User: The target is the terminase small subunit from Streptomyces.

Target sequence: MAGAGRNPRGPGKRLIRDERLRRELELCDRWGIPHSQFRGIGDGTWSERDRAKALAFLEYQRSVCPQCGTRYDDWDHGGDDEEDRYVAVLQKCVGCEVIADKQKELETSGESTHGMKVALVPAAVQAALELARGLHKARHIDD

Starting binder sequence: MSELEQRLQAIIEEAISEAASHADKGKYPVSREIDGEYIVDIIMDLIDDYADYFESAGLTARMDGLRLNLIDASGRLIESQEVTFPDSMAQ

Computed backbone of the complex, before any changes:
């Protein structure tokens, strides 16, 4: 029996392990093309496998918490020791640090923050912008 | 031919047959250079279909380029088959 021992579950199990496939299917979803066309075969005709991958990607997206990125199925299972445990690590983003420092400065200044948004500008660009403002102010008024 | 060898051969043949039966197969003859990544992708899906079967025998199926390998828990290679492409010049 050629199918003996076969337990078809579609590509969903593979999607959990294969980040490259997930990225490819995300592009396919965005552009509305079948994965076979992404892989260089076809003129946009959808095979049964292409449809199964698109549906599995949709199901994968629905199984992921949008807040933390963990999969709901992993919360209840005691699978591999390496996969069943999450550890929190601190990762410092320099940009977020600069933003947070400015936000704290605004909080302590007593000024209204209504309508204010913190934005990052490369320091060299900001220096150039400040120089341009100075030069503009120094110019006499032309009529 | 062992049951494992037959299983690997059947997986490879199914993947090649699916690639050959694609709607635009006349535009893309099945070949290593053009279809290799697509055939590998099909084989990887088929491996998942048989995951419980291989796991019950203590084996893991993996692709290494165009070779389909069965590896035991210690990493020892148990079976290996290369994808053999049909003669696309016959089309």
């Amino acid at each position: 029996m050629a199918g003996a021992g076969r337990n078809p579950r579609g590509p969903g199990k593979r999607l959990i392990r294969d980040e490259r496939l997930r990225r490819e299917l995300e592009l396919c979803d965005r552009w509305g093309i079948p994965h076979s066309q992404f892989r260089g075969i076809g003129d946009g005709t959808w095979s049964e496998r292409d449809r199964a991958k698109a549906l599995a990607f949709l199901e994968y997206q629905r199984s992921v918490c949008p807040q933390c990125g963990t999969r709901y199925d992993d919360w209840d299972h005691g699978g591999d020791d390496e996969e069943d445990r999450y550890v929190a690590v601190l990762q410092k983003c320099v940009g977020c640090e600069v933003i947070a420092d400015k936000q704290k400065e605004l909080e302590t200044s007593g000024e209204s923050t209504h309508g204010m948004k913190v934005a990052l500008v490369p320091a060299a660009v900001q220096a150039a912008l400040e120089l341009a403002r100075g030069l503009h102010k120094a110019r006499h008024i032309d009529d | 031919m062992s049951e494992l060898e037959q299983r690997l051969q059947a997986i490879i043949e199914e993947a090649i047959s699916e690639a050959a039966s694609h709607a635009d197969k006349g535009k893309y003859p099945v070949s290593r250079e053009i279809d290799g990544e697509y055939i590998v992708d099909i084989i990887m899906d088929l491996i998942d279909d048989y995951a419980d079967y291989f796991e019950s025998a203590g084996l893991t199926a993996r692709m290494d380029g165009l070779r389909l390998n069965l590896i035991d828990a210690s990493g020892r290679l148990i079976e290996s088959q290369e994808v053999t492409f049909p003669d696309s010049m016959a089309q």

The structures and the direction of each binding change are computed predictions, with no measurement to confirm them.

What does p.Tyr38Lys do to the binder?

Expert: p.Tyr38Lys is predicted to impair binding relative to the starting design, which remains the reference. Tyr38, in the binder's second helix, rests against target Ser36, Arg39 and Ile41. The lysine variant cannot be placed reliably on the target, so its contacts are unknown. Losing the broad aromatic ring probably costs packing, and a positive charge near target Arg39 may add repulsion.

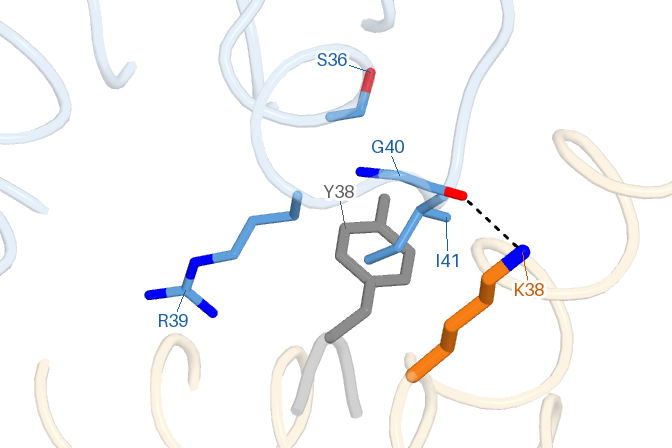
The p.Tyr38Lys site, with the old side chain in gray, the new one in orange, and target Ser36, Arg39, Gly40 and Ile41 in blue. Each close-up shows one of several predicted models, with close polar atoms joined by dashes; only those that persist from model to model count as bonds in the text.

User: How does p.Glu18Asp fare?

Expert: The p.Glu18Asp variant is a poorer predicted binder and is set aside. Glu18, in the binder's first helix, lies along target Arg49 and forms a salt bridge with it. No dependable bound structure emerges for the variant. Aspartate keeps the charge but is one methylene shorter, which suggests that reach matters here.

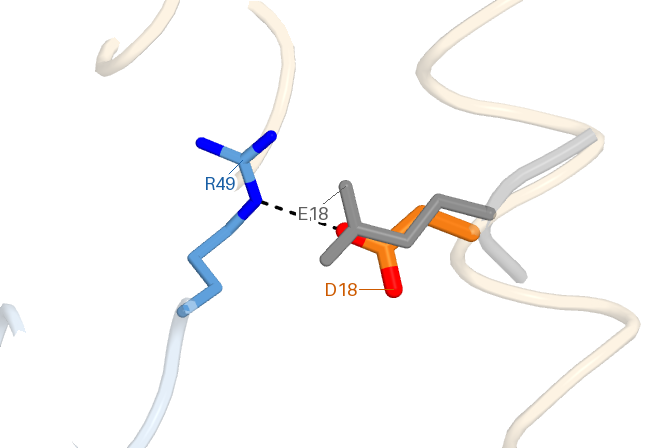
The p.Glu18Asp mutation beside target Arg49.

User: What about p.Tyr38His + p.Met63Gln?

Expert: Together they are predicted to impair binding, so neither is kept. Binder Met63, in the first strand, has no lasting contact with the target, and the variant's binding mode is uncertain. Histidine's smaller, more polar ring may cover target Ser36, Arg39 and Ile41 less well than tyrosine does. That fits the lysine result, although an effect of p.Met63Gln cannot be excluded.

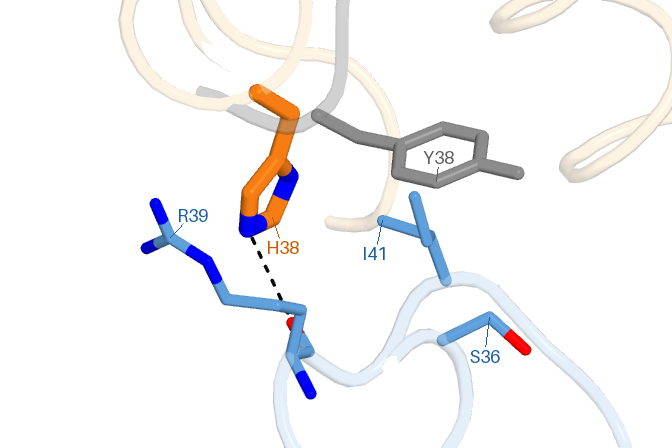
The p.Tyr38His mutation with target Ser36, Arg39 and Ile41.

User: What happens with p.Glu18Trp?

Expert: It gives a poorer predicted binder, and the reference stands. Tryptophan can stack against arginine, but it cannot replace the salt bridge to target Arg49, and the modelled complex is too uncertain to show where the ring goes. Taken with the aspartate variant, this suggests that binder position 18 needs both negative charge and sufficient length.

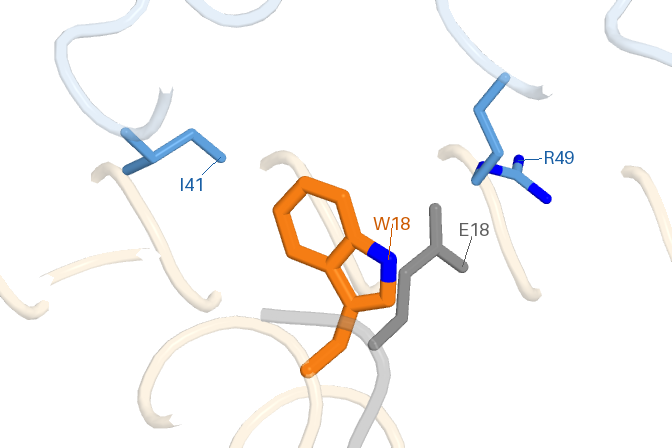
The p.Glu18Trp mutation near target Ile41 and Arg49.

User: How does p.Arg7Ala + p.Gly26Ser compare?

Expert: This variant is a better predicted binder and becomes the reference. Arg7, in the binder's first helix, hydrogen bonds to the backbone of target Ala4, whereas alanine only grazes target Ala2. Binder position 26 lies in a loop and makes no persistent target contact as either glycine or serine.

Elsewhere, binder Ile34 gains packing against target Ile41, as does binder Asp45 against target Arg49. Salt bridges are lost between binder Glu37 and target Arg20, and between binder Asp41 and target Arg39. Removing a positive charge may suit this arginine-rich target, and serine may restrain the loop, but neither mutation can be credited alone.

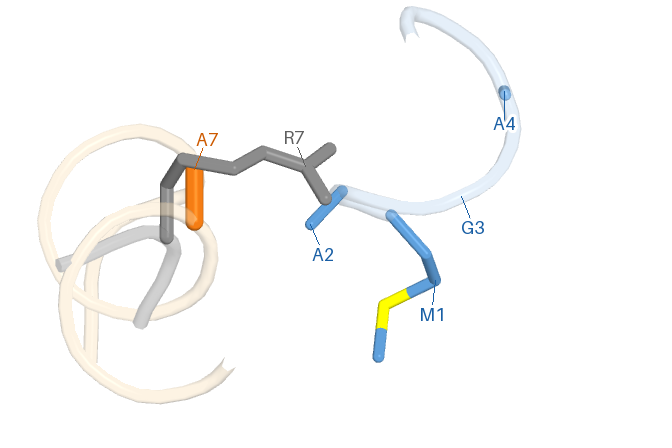
The p.Arg7Ala mutation with target Met1, Ala2, Gly3 and Ala4.

User: What does p.Asp52Trp do on that background?

Expert: p.Asp52Trp is predicted to impair binding and is dropped. Asp52, in the binder's second helix, hydrogen bonds to target Asn7 and pairs with the charge of target Arg9. The variant has no trustworthy placement, but a bulky, neutral ring would plausibly forfeit these polar interactions with the target's N-terminal loop.

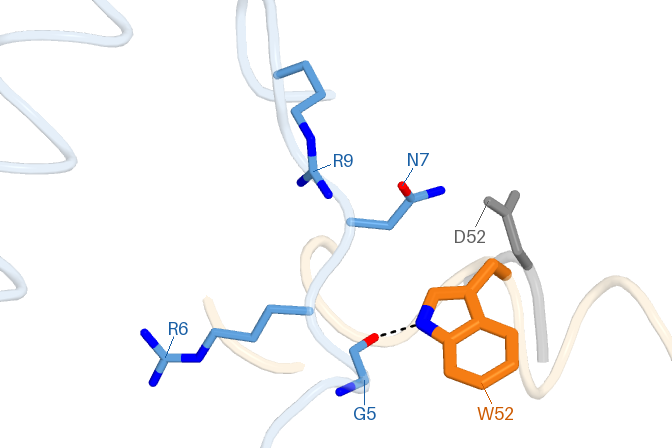
The p.Asp52Trp mutation alongside target Gly5, Arg6, Asn7 and Arg9.

User: And p.His22Asn?

Expert: p.His22Asn is predicted to improve binding, so it joins the reference. Before the change, His22 in the binder's first helix hydrogen bonds to target Ser36, Asp50 and the backbone of Thr45. It also touches target Ser47 and makes a backbone-to-backbone hydrogen bond with target Asp43. Asparagine instead sits against target Ile41, and its backbone bonds to that of target Gly42.

Nearby, binder Lys25 now meets target Gly42 and Asp43, and binder Ser26 hydrogen bonds to the backbone of that glycine. The packing of binder Ile34 on target Ile41 and of binder Asp45 on target Arg49 disappears. The smaller side chain may let this part of the binder settle against the target loop, outweighing the lost contacts.

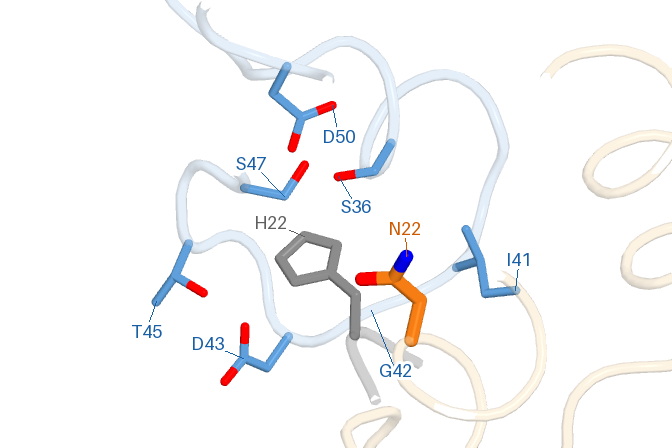
The p.His22Asn mutation among target Ser36, Ile41, Gly42, Asp43, Thr45, Ser47 and Asp50.

User: What is the outcome for p.Asp35Val?

Expert: The result is a better predicted binder, and p.Asp35Val is carried forward in the new reference. Asp35, in the binder's second helix, only brushes target Ile41, and valine has no stable target contact, so the contacts do not explain the gain. One possibility is that a nonpolar residue is easier to accommodate than a charged one near that isoleucine.

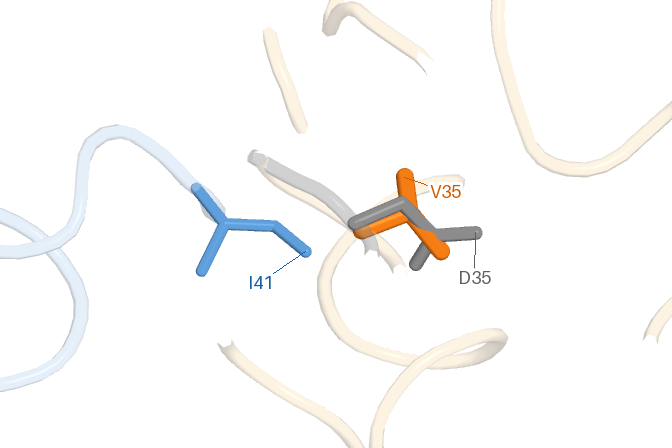
The p.Asp35Val mutation with target Ile41.

User: How about p.Ser26Tyr + p.Tyr38Leu?

Expert: This variant is a far poorer predicted binder, and the reference is unchanged. Binder Ser26 hydrogen bonds to the backbone of target Gly42, while binder Tyr38 covers target Ser36, Arg39 and Ile41. With both replaced, no reliable complex is predicted. Tyrosine might crowd the loop, and leucine lacks the flat ring it replaces. The effects cannot be separated, though every variant that replaces binder Tyr38 fares worse.

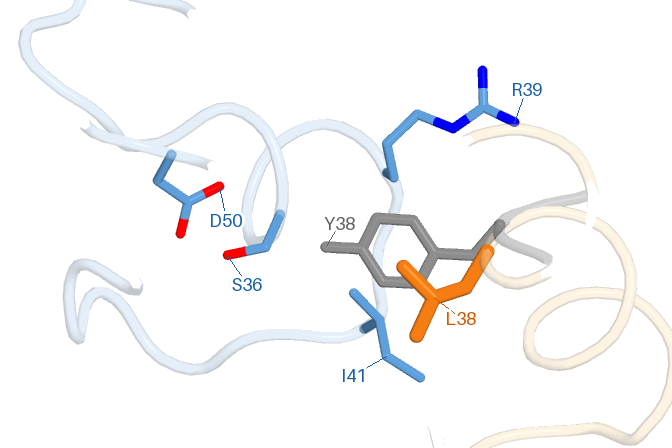
The p.Tyr38Leu mutation with target Ser36, Arg39, Ile41 and Asp50.

User: What follows from p.Asp41Arg?

Expert: p.Asp41Arg is predicted to impair binding severely and is not kept. Asp41, in the binder's second helix, forms salt bridges with target Arg14, Arg39 and Lys53. It also packs against target Arg39, and its backbone hydrogen bonds to target Arg14. The variant's own contacts cannot be assigned with confidence. The likely cause is that a long, positive side chain replaces attraction with repulsion inside a cluster of basic residues.

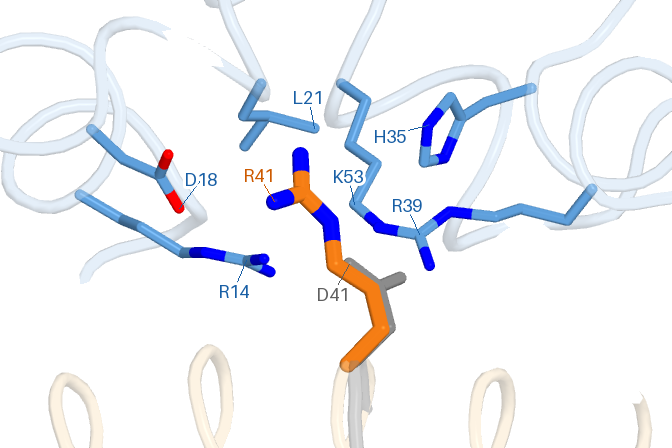
The p.Asp41Arg variant laid onto the earlier design's pose, with target Arg14, Asp18, Leu21, His35, Arg39 and Lys53.

User: What does p.Gln6Leu do?

Expert: It leaves predicted binding about the same, so the reference keeps glutamine. Gln6, in the binder's first helix, touches target Met1, and leucine does not maintain that contact. Chain ends are often mobile, so contact with the target's very first residue may be worth little.

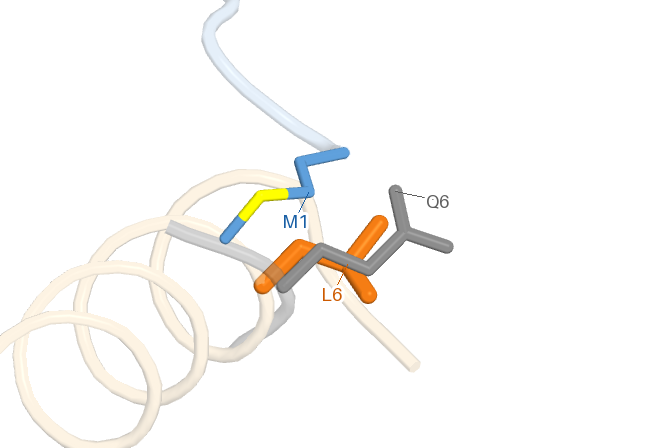
The p.Gln6Leu mutation with target Met1.

User: And p.Ser21Glu?

Expert: The p.Ser21Glu variant is a comparable predicted binder and is not adopted. Neither serine nor glutamate at this site in the binder's first helix engages the target consistently. Extra negative charge seems to offer little without a partner in reach, even against so basic a target.

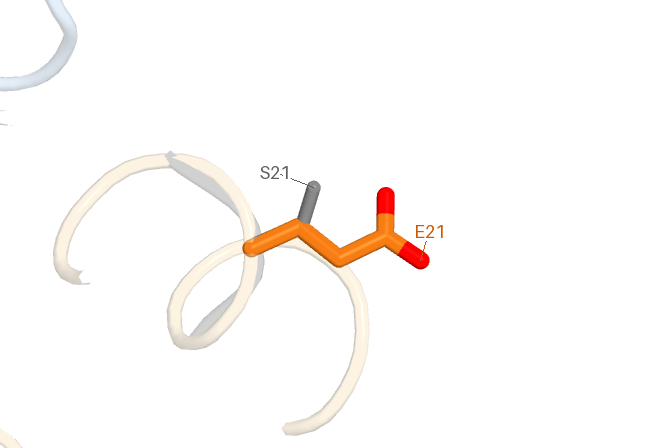
The p.Ser21Glu mutation, with no target residue close enough to be drawn.

User: How does p.Glu37Asp fare?

Expert: Predicted binding is essentially unchanged, and glutamate stays. At this position in the binder's second helix, either acid makes only glancing contact with target Arg39. The same shortening is unfavorable at binder position 18, probably because that glutamate holds a salt bridge, while this one has none to lose in the reference.

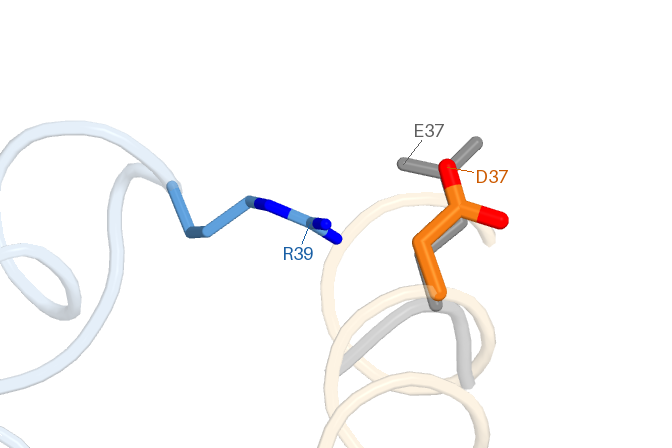
The p.Glu37Asp mutation near target Arg39.

User: What about p.Lys25Arg?

Expert: p.Lys25Arg is predicted neither to improve nor to impair binding appreciably, so the reference stands. Lys25, at the end of the binder's first helix, lies against target Gly42 and Asp43. Arginine keeps the aspartate contact and adds a salt bridge to it, but leaves the glycine, and binder Val30 loses its packing against target Ile41. These gains and losses may cancel.

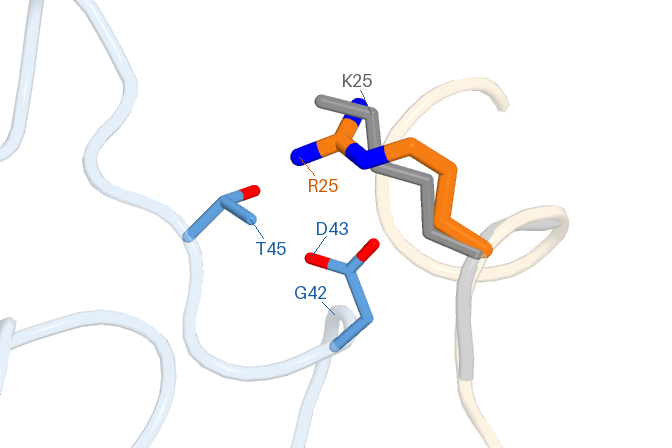
The p.Lys25Arg mutation with target Gly42, Asp43 and Thr45.

User: What happens with p.Met44Gln?

Expert: It yields a similar predicted binder, and methionine is retained. Met44, in the binder's second helix, leans on target Arg14. Glutamine preserves that packing and adds a hydrogen bond to the same arginine. The bond may only repay the cost of taking polar groups out of water.

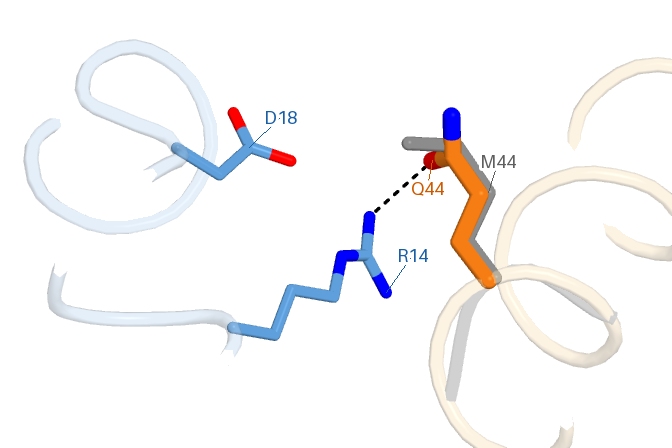
The p.Met44Gln mutation beside target Arg14 and Asp18.

User: How does p.Val30Leu compare?

Expert: p.Val30Leu makes little difference to predicted binding and is left out. Valine and leucine in this binder loop both rest on target Ile41, suggesting that either aliphatic side chain suffices.

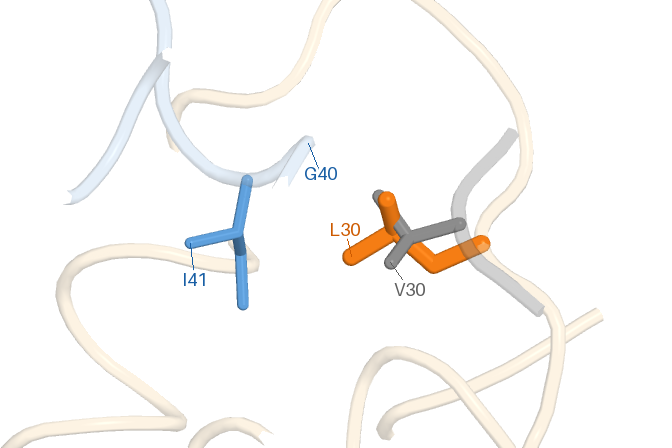
The p.Val30Leu mutation with target Gly40 and Ile41.

User: Which design ranks highest overall, and what does this target want from a binder?

Expert: The top design carries p.Arg7Ala + p.His22Asn + p.Gly26Ser + p.Asp35Val. It is a far better predicted binder than the starting design, and its interface is modelled with confidence.

Its sequence is: MSELEQALQAIIEEAISEAASNADKSKYPVSREIVGEYIVDIIMDLIDDYADYFESAGLTARMDGLRLNLIDASGRLIESQEVTFPDSMAQ

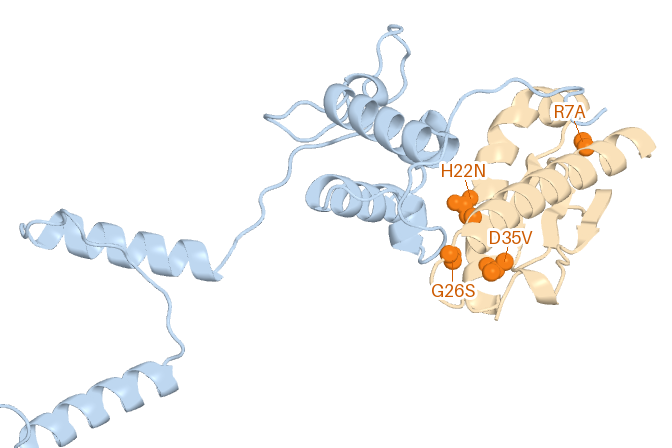
The whole final complex, with the target in pale blue, the binder in pale orange and the side chains that differ from the start as orange spheres.

The predictions favor acidic side chains placed within reach of the target's basic residues. In the binder's second helix, Asp41 pairs with target Arg14, Arg39 and Lys53, and binder Asp45 with target Arg14, Arg49 and Lys53. Binder Asp48, Asp49 and Asp52 meet target Arg17, Arg6 and Arg9, respectively. From the first helix, binder Glu14 reaches target Arg6, and binder Glu18 reaches target Arg49. Variants support the roles of binder positions 18, 41 and 52, while the others rest on modelled contacts alone.

Around the target's Ile41 loop, the predictions favor a binder with tyrosine at 38, asparagine at 22, an aliphatic residue at 30 and valine over aspartate at 35. Binder Ala7 and Ser26 are favored as a pair, while positions 6, 21, 25, 37 and 44 tolerate the substitutions tried.

They argue against replacing binder Tyr38, shortening Glu18, putting tryptophan at 18 or 52, or reversing the charge at 41. An added hydrogen bond or salt bridge does not by itself ensure a better predicted binder.